The target is DNA-3-methyladenine glycosylase II from Coriobacteriia, possibly a single domain of it: MKYIGDLEYSRPESAFHSLAHSIIEQMLSMKAGRAIESRLRELCDGDYTPECIAGIPAENIKSCGMSFRKVQSLKTLAEYALANDLESLAELPDEDVYKTLVQLPGIGKWTCDMFLLFYLGRPDILPVEDGALRQAFEWLYGAPIVSKEVQAVVCSLWRPYSSTAVRYLYRALNTGLVKEFAQPEMLWS

The starting design is a minibinder of 67 residues: EETEEELFEDAKAMIKRAQDLLEAEEEEDEDDDDDDSEPAGSIIKYLARRFVNFFEYFLREMEEEDD

The predicted pose of the binder on its target:
Amino acid sequence: MKYIGDLEYSRPESAFHSLAHSIIEQMLSMKAGRAIESRLRELCDGDYTPECIAGIPAENIKSCGMSFRKVQSLKTLAEYALANDLESLAELPDEDVYKTLVQLPGIGKWTCDMFLLFYLGRPDILPVEDGALRQAFEWLYGAPIVSKEVQAVVCSLWRPYSSTAVRYLYRALNTGLVKEFAQPEMLWS
Amino acid sequence: EETEEELFEDAKAMIKRAQDLLEAEEEEDEDDDDDDSEPAGSIIKYLARRFVNFFEYFLREMEEEDD
């Protein structure tokens, strides 16, 4: 994943880790999220498994630096993972993955999009809630991705390859093009 | 499994669709002769041109031979 994963988007080691990582990182900088996740790994003797998260008192997980709401979300995910094979989500179409995961507290569309895009490798994911995508999109197009009119046109250009388009925009961020070039025309002029 | 080859082929397919859209819009604009502001048509041309330019930048970088 060197072209896409030079930032924090390398493929997680399991479905549980992918979803837990996204819960931990909600509304945080990557640096803050990494620090919390590192402390959680230490608390779980190097690897935060479903068994560890379900078994450790909530106060101990909270002391890693996450909100009480995130602790509850992680514990519910861990309990779900102990009762269900999260890896079997790979066999479902995207719509059914969304339906299954959003039933879990603290898991919304953004977390599902990250899971589908980076863990399951689905080809046509457009994570409009993602801050990095919004930044790169606005840099490239001079318009916010949340505009329904803009989305309709962009989707007609990108489908069924939306994940590839998103990965190239992340590459522009990862390689520093977005910060280095105030106007993207500078790349092709 | 997202190999660099798969990303490359996907990007080429998207560029071709955008170019076909641009060609179709140019022909219809010339024949339409309606004074209505066509924000969707104008937006389509703008977004398609920027999309083509952006992805051609990365395709050029990938097509360069490395020893």
């Amino acid at each position: 994943m060197k072209y896409i994963g030079d930032l924090e988007y390398s493929r997680p080691e399991s479905a549980f880790h992918s979803l837990a990582h996204s819960i931990i990182e909600q509304m945080l900088s990557m640096k803050a999220g990494r620090a919390i996740e590192s402390r959680l790994r230490e608390l779980c003797d190097g690897d935060y498994t479903p068994e560890c998260i379900a078994g450790i008192p909530a106060e101990n997980i909270k002391s890693c630096g996450m909100s009480f709401r995130k602790v509850q979300s992680l514990k519910t995910l861990a309990e779900y993972a102990l009762a269900n094979d999260l890896e079997s989500l790979a066999e479902l179409p995207d719509e059914d993955v969304y339906k299954t995961l959003v039933q879990l507290p603290g898991i919304g569309k953004w977390t599902c999009d990250m899971f589908l895009l980076f863990y399951l490798g689905r080809p046509d994911i457009l994570p409009v809630e993602d801050g990095a995508l919004r930044q790169a999109f606005e840099w490239l197009y001079g318009a916010p991705i949340v505009s329904k009119e803009v989305q309709a046109v962009v989707c007609s250009l990108w489908r069924p390859y939306s994940s590839t388009a998103v990965r190239y925009l992340y590459r522009a961020l990862n390689t520093g093009l977005v910060k280095e070039f105030a106007q993207p025309e500078m790349l092709w002029s | 499994e997202e190999t660099e080859e798969e990303l490359f082929e996907d990007a080429k397919a998207m560029i071709k669709r955008a170019q076909d859209l641009l060609e179709a819009e140019e022909e219809e604009d010339e024949d339409d002769d309606d004074d209505d502001s066509e924000p969707a048509g104008s937006i389509i041309k703008y977004l398609a041109r920027r999309f083509v330019n952006f992805f051609e930048y990365f395709l050029r970088e990938m097509e360069e031979e490395d020893d």

The site is a mostly helical surface of the target, where nonpolar and aromatic residues such as Leu140, Tyr141, Val153, Trp158 and Tyr168 lie alongside the charged Arg167, Arg171 and Glu185. The binder meets it with two helices joined by a loop. All structures and outcomes here are computed, and only experiments could confirm them. Each step makes one swap in the running best, which at first is the starting design.

What happens when F58Y adds a hydroxyl to a ring on the binder's second helix? Predicted binding stays about the same, and the swap is not kept. Phe58 rests against the target's Tyr168, Arg171, Ala172 and Leu177. Tyrosine stays against Tyr168 and Arg171 and hydrogen-bonds to the backbone of Ala172, but loses Leu177, so the new bond may simply offset lost packing.

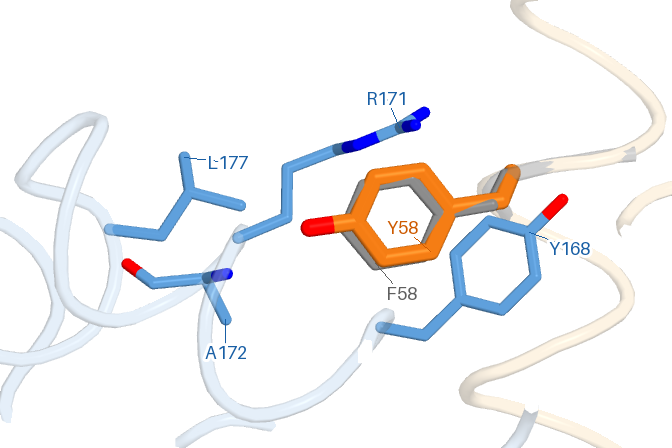
F58Y, with the old side chain in gray, the new one in orange, and the target's Tyr168, Arg171, Ala172 and Leu177 in blue. Throughout, dashed lines are the polar contacts of just the one model drawn; some don't hold up in repeat predictions, and the text doesn't count them.

And if F55V trades another ring on that helix for a small, branched side chain? Expected affinity hardly moves, so the starting design stands. Phe55 lies against the target's Ala165 and Tyr168, while valine makes no lasting contact. Compensation may come from elsewhere, as binder Leu21 now meets target Leu157 and binder Phe51 meets target Ala165.

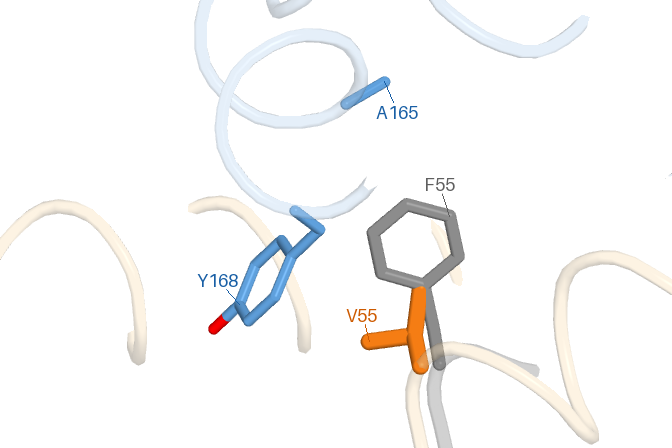
F55V beside the target's Ala165 and Tyr168.

How does L47M fare, earlier in the second helix? The design is more likely to bind, by the model, and becomes the running best. Leu47 touches the target's Tyr141 and Val153, and methionine keeps both while also reaching Val150. Its longer, flexible chain probably follows this nonpolar patch more closely.

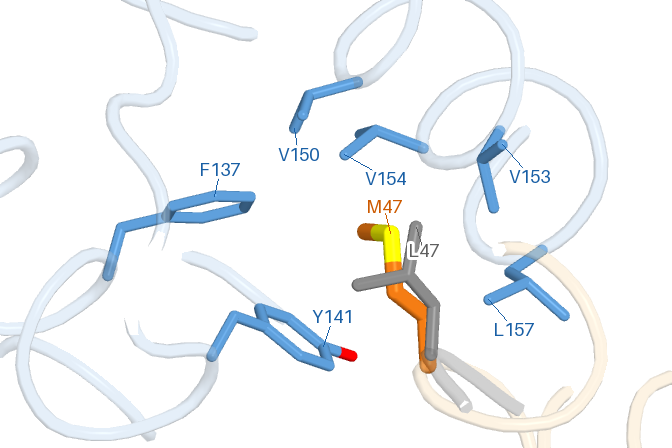
L47M among the target's Phe137, Tyr141, Val150, Val153, Val154 and Leu157.

What comes of reversing a charge in the binder's loop with E38K? The prediction is essentially unchanged, and the swap is left behind. Neither glutamate nor lysine holds a contact with the target, so the charge appears to have no partner to attract or repel.

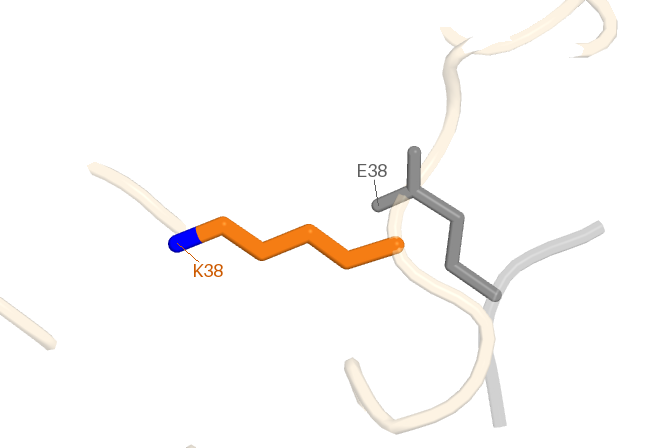
E38K, with the old binder laid onto the new pose and no target residue near enough to draw.

Suppose A11I enlarges a small residue on the first helix: what follows? This step is expected to reduce affinity, so alanine stays. Ala11 only grazes the target's Thr164 and Tyr168, whereas isoleucine presses against Tyr168. Added contact does not by itself explain a loss, though a bulky, branched side chain may be awkward where the helix passes close to the target.

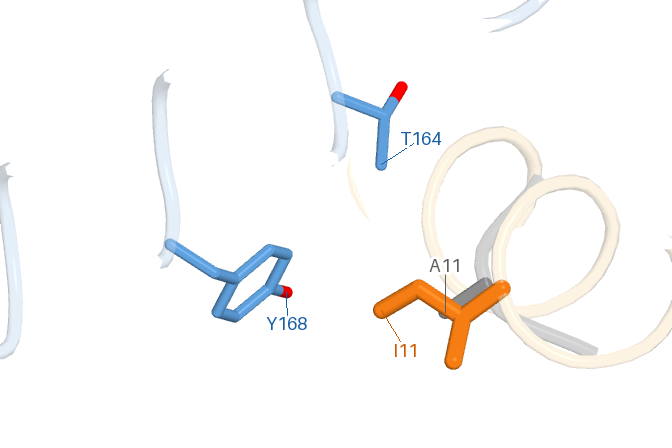
A11I next to the target's Thr164 and Tyr168.

What does Y57L do, replacing a ring on the second helix with leucine? By the model, it makes the design less likely to bind, and it is dropped. Both side chains touch the target's Leu187, but binder Phe58 now loses target Leu177, and binder Glu4 sits near the similarly charged target Asp6. The cost may therefore come from small shifts elsewhere in the interface.

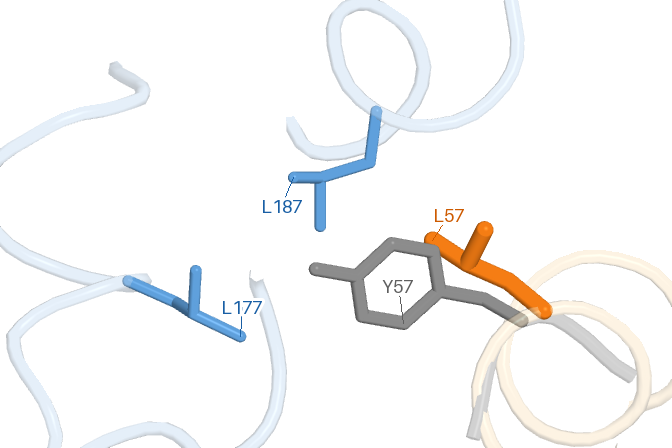
Y57L with the target's Leu177 and Leu187.

Back at binder position 55, what is the effect of F55K? The design becomes far less likely to bind, by the model, and the swap is discarded. Phe55 covers the target's Ala165 and Tyr168, but the lysine variant cannot be placed reliably on the target, leaving no new contacts to interpret. A plausible cause is the price of taking a charged group out of water and setting it against a largely nonpolar surface.

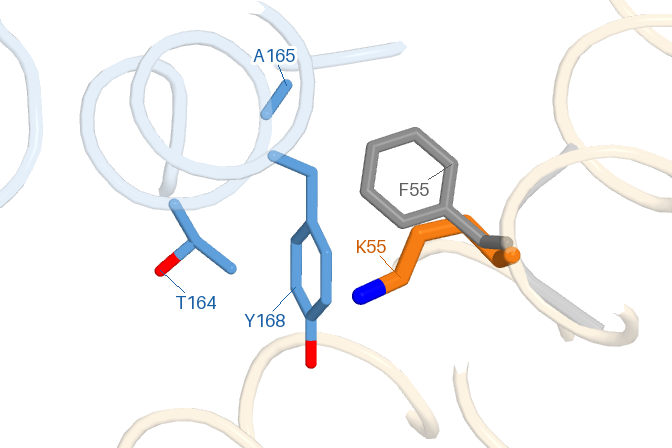
F55K near the target's Thr164, Ala165 and Tyr168.

What if E61G removes a side chain late in the second helix? Modelled binding is about level with the running best, which stays as it is. Glu61 has no stable partner on the target, and neither has glycine. Glycine tends to destabilize helices, but no such penalty is evident here.

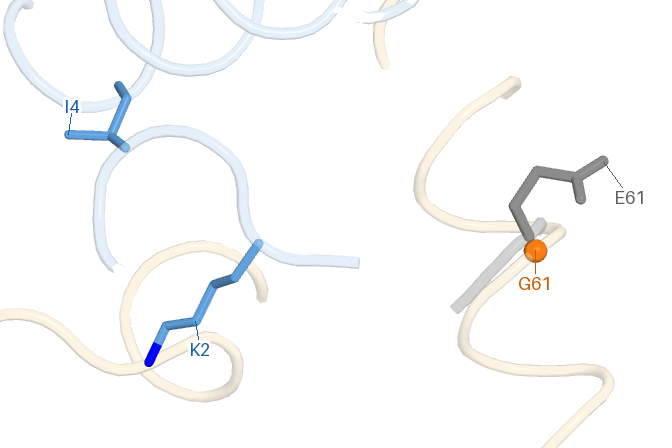
E61G with the target's Lys2 and Ile4.

How does the second helix take F54I, which exchanges one hydrophobic shape for another? Affinity is expected to fall, and phenylalanine is retained. Phe54 sits among the target's Trp139, Leu140, Tyr168, Leu169 and Ala172. Isoleucine keeps Trp139 and Leu140 and picks up Trp188, but lets go of the rest. Binder Arg50 gains packing against target Leu140, while binder Tyr46 loses its hydrogen bond to the backbone of target Tyr141. The broad ring seems to span a pocket that the shorter isoleucine cannot.

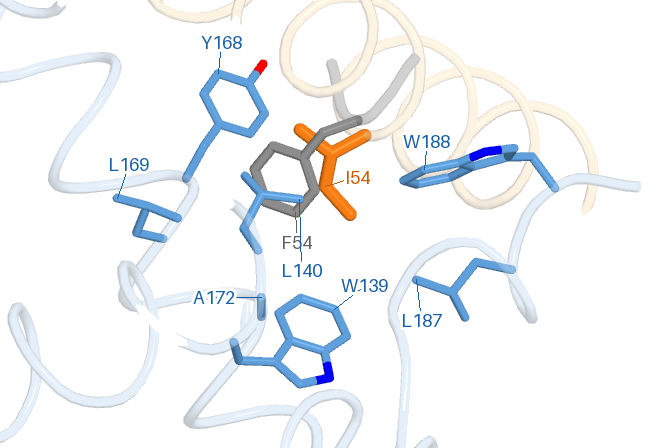
F54I amid the target's Trp139, Leu140, Tyr168, Leu169, Ala172 and Trp188.

What about E61D, which shortens the binder's Glu61 and preserves its charge? The design is about as likely to bind as before, by the model, so glutamate remains. Neither acid engages the target steadily. Binder Ala11 settles against target Tyr168, with no apparent benefit.

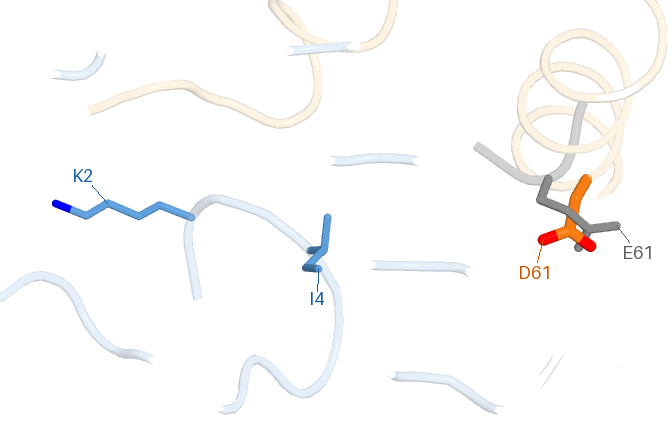
E61D alongside the target's Lys2 and Ile4.

And a large aromatic residue in the same place, E61Y? Again the predicted affinity holds steady, and the running best is unchanged. Tyrosine finds no more of a foothold on the target than glutamate does. With glycine, aspartate and tyrosine all neutral, this position appears to lie outside the working interface.

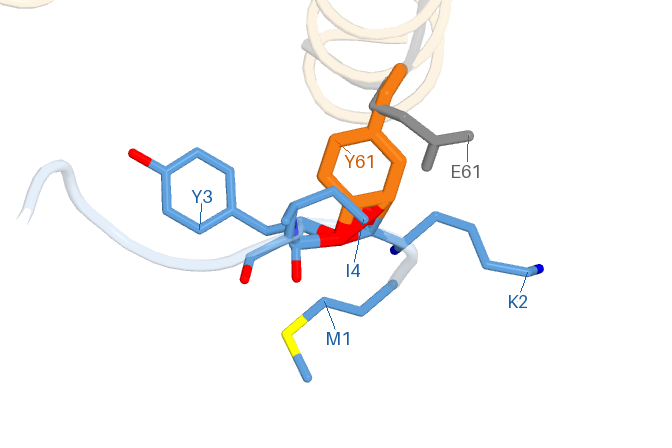
E61Y with the target's Met1, Lys2, Tyr3 and Ile4.

On the first helix, where does M14W lead? It is expected to reduce affinity sharply and is not carried forward. Met14 nestles among the target's Trp158, Tyr161, Thr164 and Ala165, whereas with tryptophan no dependable arrangement of the complex emerges. The likely reading is that a space suited to a slender, flexible chain cannot take a rigid double ring.

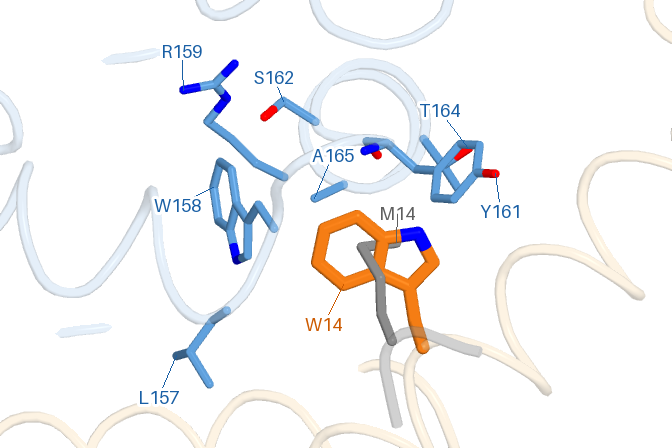
M14W among target residues including Trp158, Tyr161, Thr164 and Ala165.

What happens when I44K puts a charge early in the second helix? There is little change in expected affinity, and isoleucine stays. Both residues lean on the target's Val153. Lysine can probably supply that contact with its hydrocarbon stem while leaving its charged tip in water, an option it may lack at binder position 55.

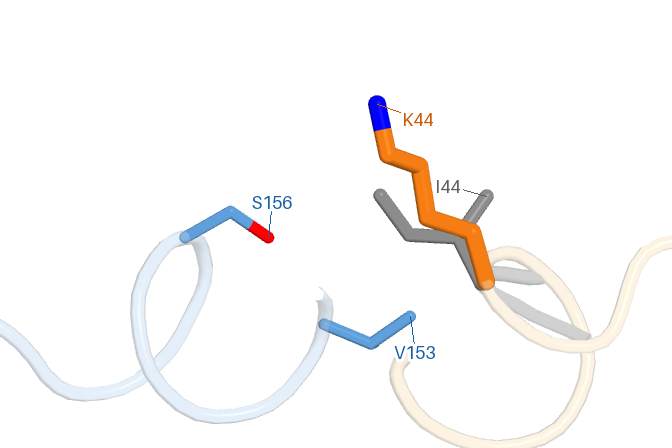
I44K beside the target's Val153 and Ser156.

How does E2D play out, shortening an acid at the start of the first helix? The model rates binding about equally likely, so the swap is passed over. Glutamate and aspartate each form a salt bridge with the target's Arg167, which suggests that this pairing tolerates a difference in reach.

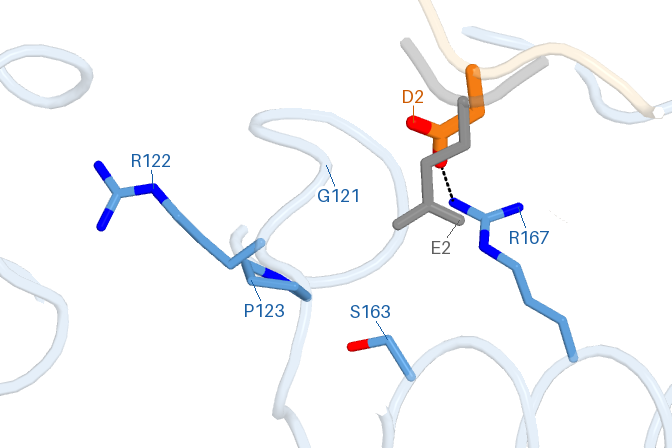
E2D with target residues including Arg122, Ser163 and Arg167.

What does E65Q bring, removing a charge near the binder's C-terminus? Predicted binding is much the same, and the running best keeps its glutamate. Glu65 has no persistent contact, and glutamine merely brushes the target's Met1. Binder Tyr57 also gains contact with target Leu177, apparently too little to matter.

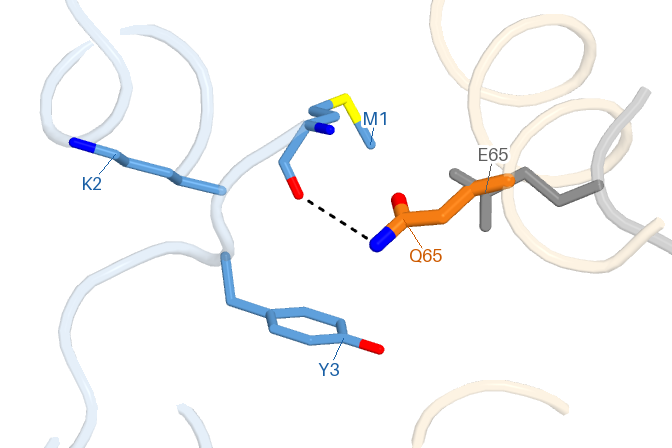
E65Q near the target's Met1, Lys2 and Tyr3.

What of F55L, which puts leucine in place of the ring at binder position 55? This step is expected to enhance affinity greatly, and it gives the new running best. Phe55 contacts the target's Ala165 and Tyr168, and leucine keeps only Tyr168. However, binder Phe51, a helical turn away, now lies against the target's Leu157 and Ala165.

Leucine may leave room for that neighbour to settle while still holding Tyr168 itself. This would fit valine, tried before Met47 was in place, which also lets Phe51 reach Ala165 but gives up its own contacts and brings no predicted gain. It would also fit lysine, whose charge is ill suited to such a nonpolar spot.

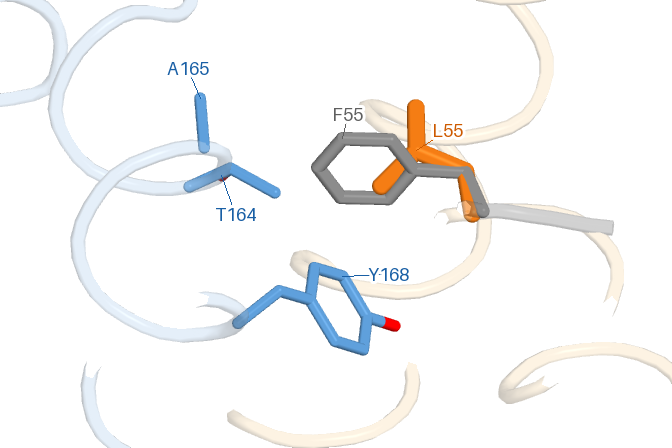
F55L with the target's Thr164, Ala165 and Tyr168.

The best design overall carries L47M+F55L and, by the model, is far more likely to bind than the start, with a confidently predicted interface: EETEEELFEDAKAMIKRAQDLLEAEEEEDEDDDDDDSEPAGSIIKYMARRFVNFLEYFLREMEEEDD

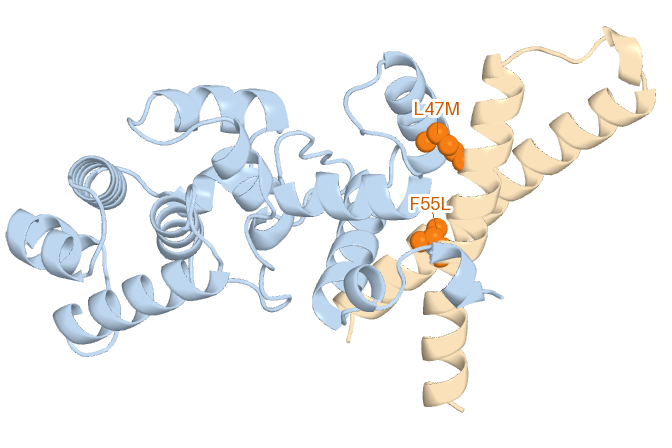
The whole final complex, with the target in pale blue, the binder in pale orange, and the side chains changed by L47M+F55L as orange spheres.

So what does this target want from a binder? The predictions favor a hydrophobic core in which each side chain is sized to its place. On the binder's second helix, that means flexible methionine at 47 reaching target Val150, phenylalanine at 54 spanning from target Trp139 to Ala172, and medium-sized leucine at 55 against target Tyr168, with binder Phe51 beside it. Tyrosine is preferred to leucine at 57, and either phenylalanine or tyrosine serves at 58. On the first helix, they favor small alanine at 11 and slender methionine at 14. Around this core, binder Glu4 and Arg50 pair with target Arg171 and Glu185, and binder Asp10 hydrogen-bonds to target Thr164, though no step tests these links.

The swaps tried at binder positions 2, 38, 44, 61 and 65 make little computed difference. What the predictions disfavor is extra bulk at 11, replacing the rings at 54 and 57 with the branched side chains tried, and above all tryptophan at 14 or a charged lysine at 55.